# Minibinder variants against a CAP domain-containing protein from Alteromonadales

Target sequence: MVSLANPSAAQPQQCGNVPEAEALVTLIANDPQQQRPHLRCNGLLTKLALEKAKVMAERGLVMHNLNGSPNSHLRNGGYQLPNYYGGMMSNQVEAIAGGYSSAEQVWRAFKLSDAHRQHLLGELPFYREQDEIGVGFFLDENAPHVQYWVVYVSKGDSPDQQSEFTKEQIPNKSIFDPVLESDNNQEGF

Starting binder: MPILTIDPEPLGYVKMTIPLGKDPDDRLEIDIFIYEKGNKIYLLIVIYDVKNKKTTAKQIELLQ

A model of the two together, with the target as the first chain:
Amino acid sequence: MVSLANPSAAQPQQCGNVPEAEALVTLIANDPQQQRPHLRCNGLLTKLALEKAKVMAERGLVMHNLNGSPNSHLRNGGYQLPNYYGGMMSNQVEAIAGGYSSAEQVWRAFKLSDAHRQHLLGELPFYREQDEIGVGFFLDENAPHVQYWVVYVSKGDSPDQQSEFTKEQIPNKSIFDPVLESDNNQEGF
Amino acid sequence: MPILTIDPEPLGYVKMTIPLGKDPDDRLEIDIFIYEKGNKIYLLIVIYDVKNKKTTAKQIELLQ
Repeated sequence: MVSLANPSAAQPQQCGNVPEAEALVTLIANDPQQQRPHLRCNGLLTKLALEKAKVMAERGLVMHNLNGSPNSHLRNGGYQLPNYYGGMMSNQVEAIAGGYSSAEQVWRAFKLSDAHRQHLLGELPFYREQDEIGVGFFLDENAPHVQYWVVYVSKGDSPDQQSEFTKEQIPNKSIFDPVLESDNNQEGF
Repeated sequence: MPILTIDPEPLGYVKMTIPLGKDPDDRLEIDIFIYEKGNKIYLLIVIYDVKNKKTTAKQIELLQ
């Protein structure tokens, strides 16, 4: 909480709970292919991202729908989503990963995934409106993936903005692959 | 093992807590959802035993 800088100037980069998370914010916000004209830090998103990272570490799973959906996690945590955002089953805000040991590694991985890249670089009109970011990083050597990363990029504080998008434009149709195959076929690593 | 994913939006989802005793930590936290992958419908049940810190998950293909 050190955002005492002039609000019309660039906000300080306090969008991560630890240096690893702040590094990821920097990589995302400053990527030359970032389509958003502005991204600013939001401390509540950062707090909620850390909470999600801890849930994932505690339960040993990297999944959006754990203890609620991503949209519901933000709303239940007091983050005001626009009225046209989806409800209790939606994810329009969250990118997650486990097992990457540095911000550069996880950012490279996110960009190789079309769905993650489109969200995090604002490559669709729905995502391009999202101007707030927060990142949580949690390390638990006893958890199956060890490092847990949660990125929230969302649009806050515009409750009366009318939607120009339909839910069909949400690109959350990527491959679902829960880490439920207990065994572990992690031979790639 | 590194992993990243975006889960598809579920067709249905419920979260529930089942107390097993008087200790608040003696409880199950359960996420249940139905999702579509390819041409098939799946039920996924994820159970977290808070006291024992143990996750159990089961995926069931619904008949089709």

All structures and binding outcomes here are computer predictions, not measurements.

## The N-terminal loop and strand 2

What does L4->T + D7->P + L44->F do to the starting binder, our first reference? Binder L4 rests against target A97, Y100, A109, F110 and H116, while D7 hydrogen-bonds to target H64 and L44 touches target F176 and L180.

Predicted affinity falls. The binder shifts, with T4 meeting target L180, F44 meeting target M63 and P7 finding no steady partner. Lost hydrogen bonds to target H64, G98 and H145 may contribute.

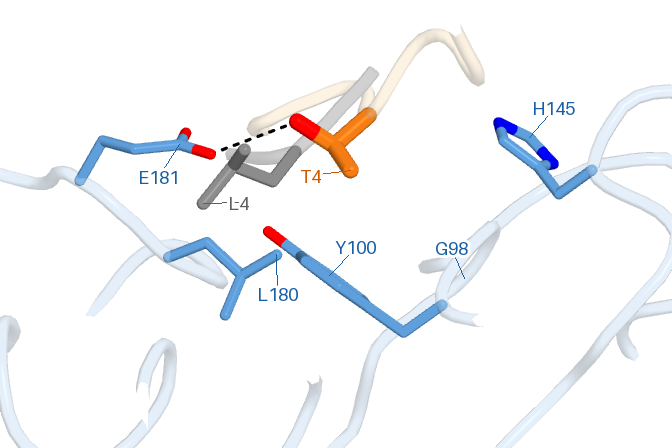
L4->T near target Y100 and L180, with the old binder overlaid on the new pose, the old side chain gray, the new one orange and target residues blue. These views use one predicted model apiece and draw its polar contacts as dashes; a bond that most other predictions lack is treated as absent in the text.

How does I3->Y + P10->V + D31->F fare? In the binder's loop, I3 touches target V62, G98 and H145, and P10 touches target M89. On strand 2, D31 forms a salt bridge with target R59 and a hydrogen bond to target N67.

The predicted loss is large, and no reliable pose emerges. Phenylalanine cannot keep the salt bridge, which is one possible cause.

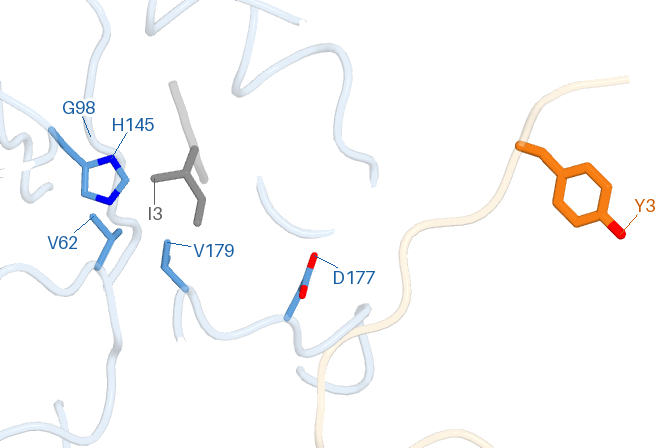
I3->Y overlaid on the reference pose, near target V62, G98 and H145.

What about M1->N + I3->Q + D31->H? Binder I3 and D31 change again, along with M1, whose backbone hydrogen-bonds to target H145.

This variant scores far below the reference and cannot be placed with confidence. Histidine also lacks the negative charge that complements target R59, though the loop mutations may share the blame.

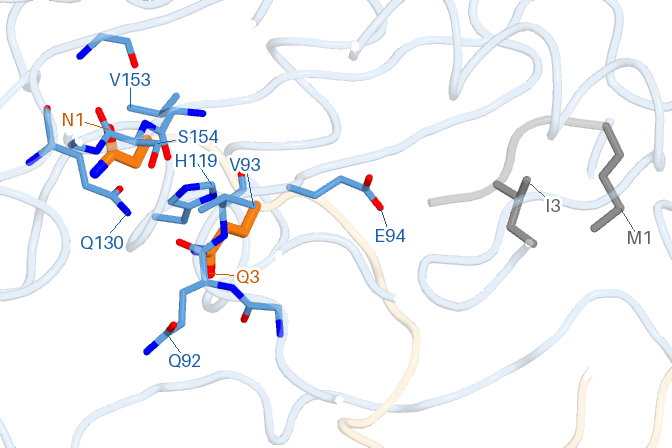
I3->Q + M1->N overlaid on the reference pose, with target Q92, E94 and H119.

What follows from I3->Y + L4->E? Binder I3 pairs its backbone with target G98, and L4 occupies the largely nonpolar patch around target F110.

The pair is strongly disfavored by the calculation, and its pose is uncertain. A charge is plausibly costly if the loop holds it against that patch.

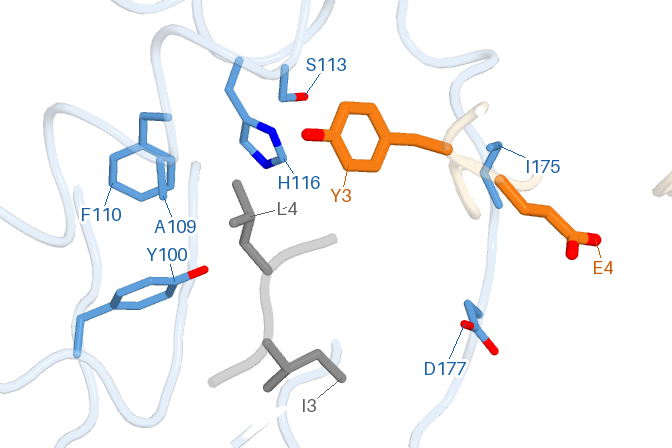
I3->Y + L4->E overlaid on the reference pose, near target Y100, F110 and H116.

How does I3->T + E9->S compare? Binder I3 lies against target V62 and H145, while E9 touches target M89 and hydrogen-bonds to target S90.

Predicted affinity is far lower, with no dependable pose to inspect. Smaller side chains may loosen the loop at both places.

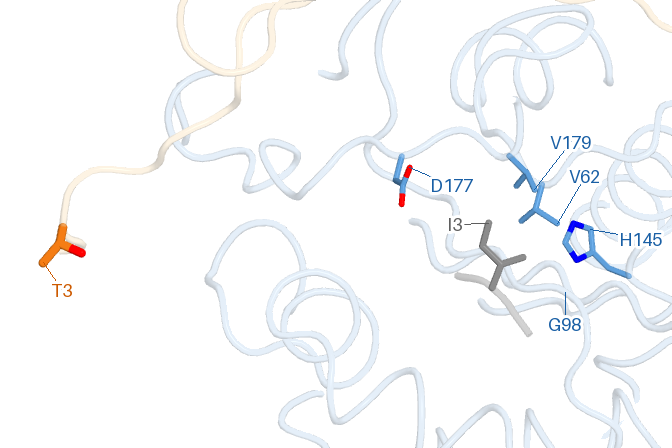
I3->T overlaid on the reference pose, near target V62, G98 and H145.

## The strands and the neighboring loop

What happens with G12->Q + E29->L + A57->R, spread over three strands? Binder G12 and E29 only graze target M89 and R59, respectively, and A57 touches target L180.

Predicted affinity is essentially unchanged, so the reference stays. In a shifted pose, L29 leans on target R59, while Q12 and R57 make only glancing contact. Gains and losses elsewhere may cancel.

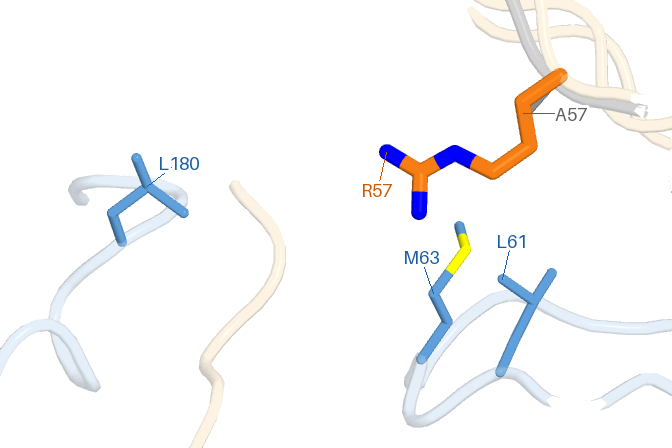
A57->R with target L61, M63 and L180.

What is the effect of D7->Y + D31->T? Binder D7 contacts target H64 and F176, and D31 contacts target R59, L66 and N67.

The result is a large predicted loss without a trustworthy pose. Both aspartates hydrogen-bond to the target's backbone, a role their replacements may fill poorly.

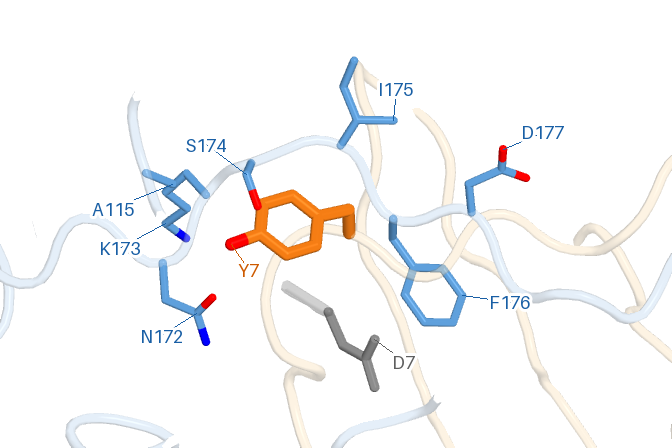
D7->Y overlaid on the reference pose, near target S174, I175 and F176.

Where does L4->V + T55->Q land? Binder L4 sits by target F110, while T55 on strand 4 touches target L61 and hydrogen-bonds to the backbone of target R59.

It scores far below the reference, and its placement is unresolved. Valine may be too short for the leucine's patch, or glutamine too long for the threonine's hydrogen bond.

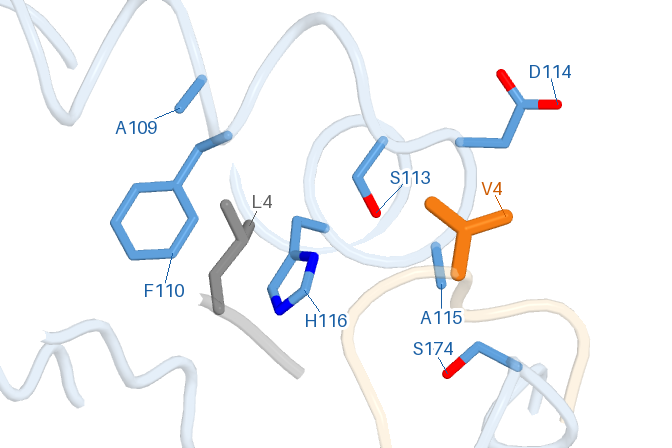
L4->V overlaid on the reference pose, near target A109, F110 and H116.

What comes of I3->Y + G12->F? Binder I3 contacts target V62, G98 and H145, whereas G12 on strand 1 scarcely reaches target M89.

Predicted affinity rises, and this variant becomes the reference. Y3 keeps the backbone bond to target G98 and the contact with H145, and a shift brings binder V46 against target L61. F12 still only brushes target M89, so the contacts do not readily explain the gain. Y3 also appears in two disfavored variants, suggesting that its accompanying mutations matter.

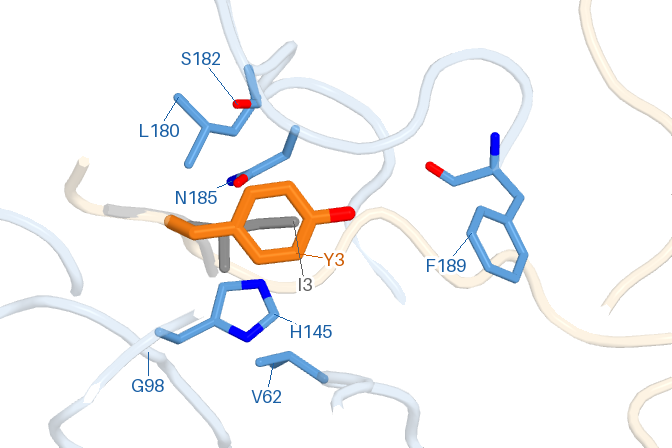
I3->Y with target V62, G98 and H145.

How does this reference respond to L4->E + L11->M + L44->F? Binder L4 now touches target A109 and F110. L11 skims target M89, and L44 skims target M63 and F189.

The round brings a predicted gain, and all three mutations carry forward. The pose shifts: E4 lies against target L124, F126 and Y127, and its backbone hydrogen-bonds to target Q92. Binder D7 gains a bond to target N91, and F44 settles on target M63. Relocation may let the loop accommodate glutamate. E4 and F44 each occur in an earlier disfavored variant, so neither guarantees a gain.

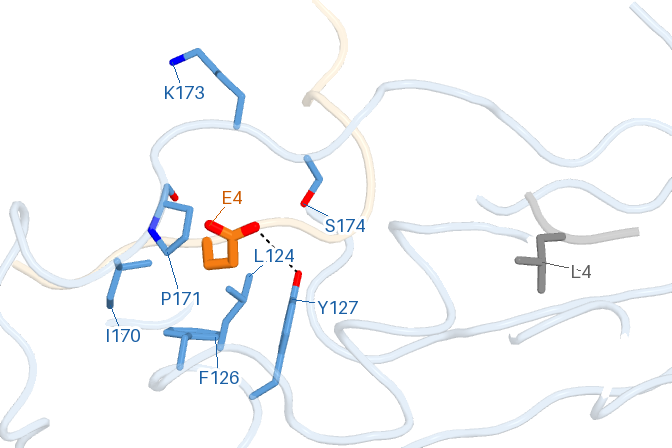
L4->E near target L124, F126 and Y127, with the old binder overlaid on the new pose.

## Around target M89, S90 and N67

What does E9->S + P10->F change? Binder E9 hydrogen-bonds to target S90, and P10 rests on target M89.

Predicted affinity falls sharply, leaving no convincing pose. Removing proline may relax a useful bend in the loop, and serine may substitute poorly for the carboxylate.

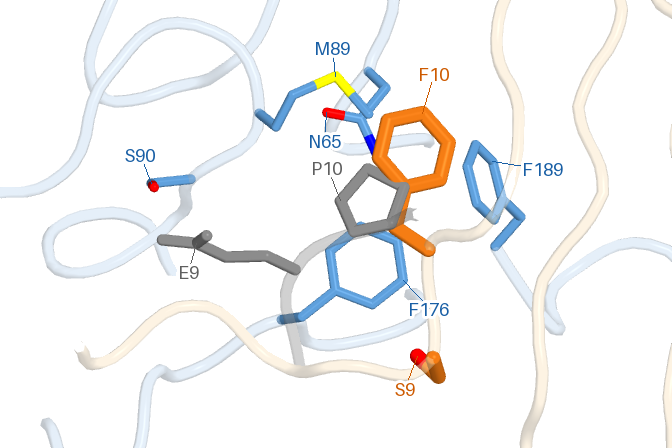
E9->S + P10->F with target N65, M89 and S90.

And what of E9->D + F33->V? Binder E9 is the partner of target S90, while F33 on strand 2 presses against target M63 and N65.

The pair is favored by the calculation and joins the reference. D9 keeps the hydrogen bond to target S90, while V33 makes little contact. As the pose adjusts, binder M1 reaches target E129 and binder T55 leaves target L61. A shorter acid may hold the loop closer, or valine may make room for binder F44, but this round cannot separate the two.

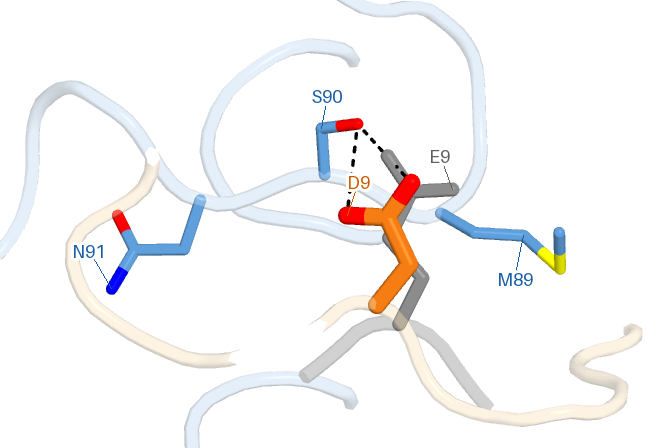
E9->D with target M89, S90 and N91.

How does P10->M + K53->H turn out? Binder P10 lies on target M89, and K53 on strand 4 just brushes target E58.

Predicted affinity is much lower. M10 meets target N65 instead, and H53 hydrogen-bonds to target E58, but binder Y3 loses the bonds it now makes to target G86 and Q92. Disturbing the loop may outweigh the added contacts.

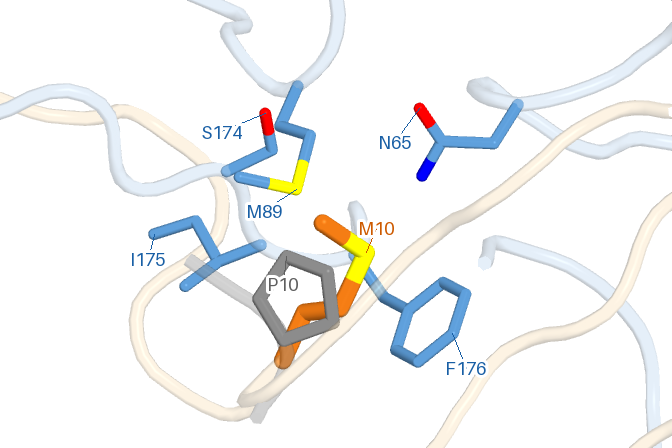
P10->M near target N65 and M89, with the old binder overlaid on the new pose.

What results from D9->S + F12->I + Q59->M? Binder D9 bonds to target S90, F12 grazes target M89, and Q59 has no steady partner.

The combination is heavily disfavored by the calculation. S9 bonds to the backbone of target M89 instead, while I12 and M59 add no firm contact. Binder M1 and Y3 lose contacts in the shifted pose, which suggests that the acid may help position the whole loop.

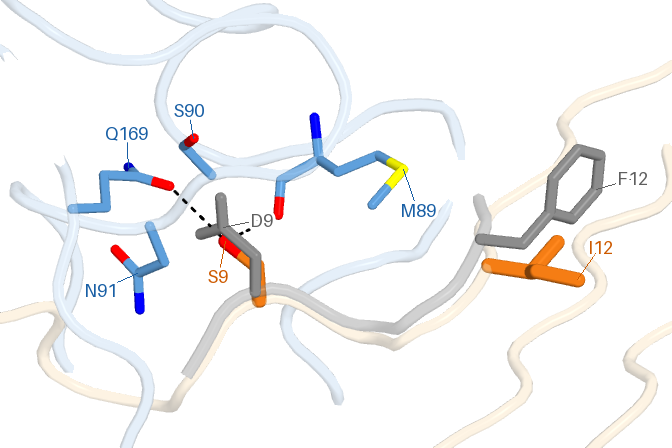
D9->S + F12->I with target M89, S90 and N91.

Where does F12->V + K15->F stand? On strand 1, binder F12 lightly touches target M89, and K15 hydrogen-bonds to target N67.

It scores below the reference. V12 remains marginal, and F15 touches target N67 without the hydrogen bond. That missing bond is a plausible cause, despite new contacts with target R59 and F189.

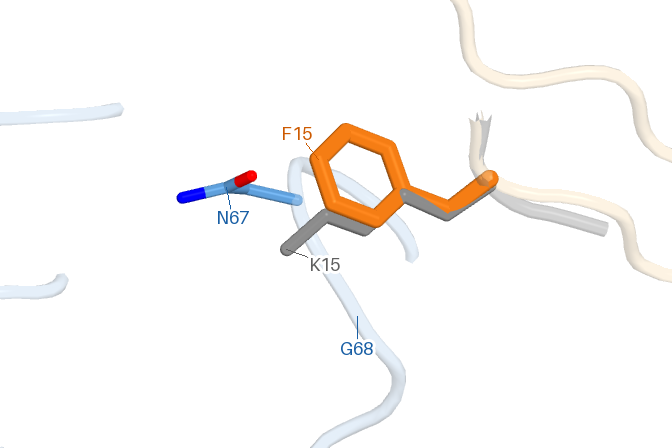
K15->F with target N67 and G68.

## The whole interface

The best design carries I3->Y + L4->E + E9->D + L11->M + G12->F + F33->V + L44->F. Its predicted affinity is far higher than the starting binder's, and its interface is modelled with confidence.

Final binder: MPYETIDPDPMFYVKMTIPLGKDPDDRLEIDIVIYEKGNKIYLFIVIYDVKNKKTTAKQIELLQ

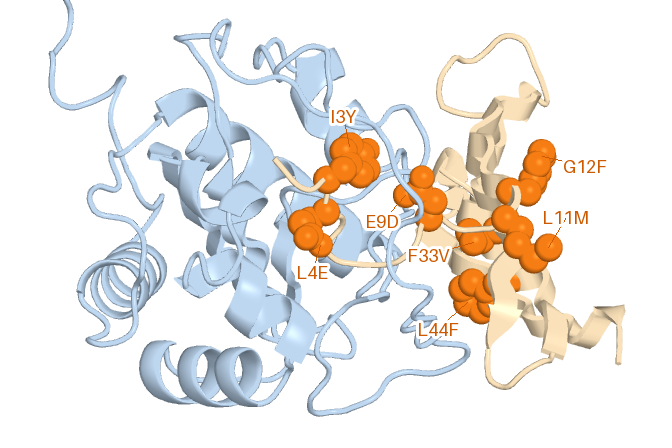
The final complex, with the target pale blue, the binder pale orange and side chains that differ from the start as orange spheres.

The predictions favor a binder loop that follows target residues 89 to 93. It uses aspartate at 7 for hydrogen bonds to target H64 and N91, an acid at 9 for target S90, and proline at 10 against target M89. Binder Y3 bonds to target G86 and Q92, while E4 and the nonpolar I6 lie against target Y127.

On the strands, the favored design keeps polar partners: binder D31 for target R59, K15 for target N67, and T55 for the backbone of target R59. Binder tyrosines 13 and 48 combine packing with hydrogen bonds to target G68 and E58, and the hydrophobic binder residues F44 and V46 cover target M63.

The calculations disfavor variants that replace binder D7, P10, K15 or D31, put serine at 9, or shrink position 4 to valine or threonine. Because every round combines mutations, these preferences are inferences, and Y3 and E4 in particular are favored only alongside other changes.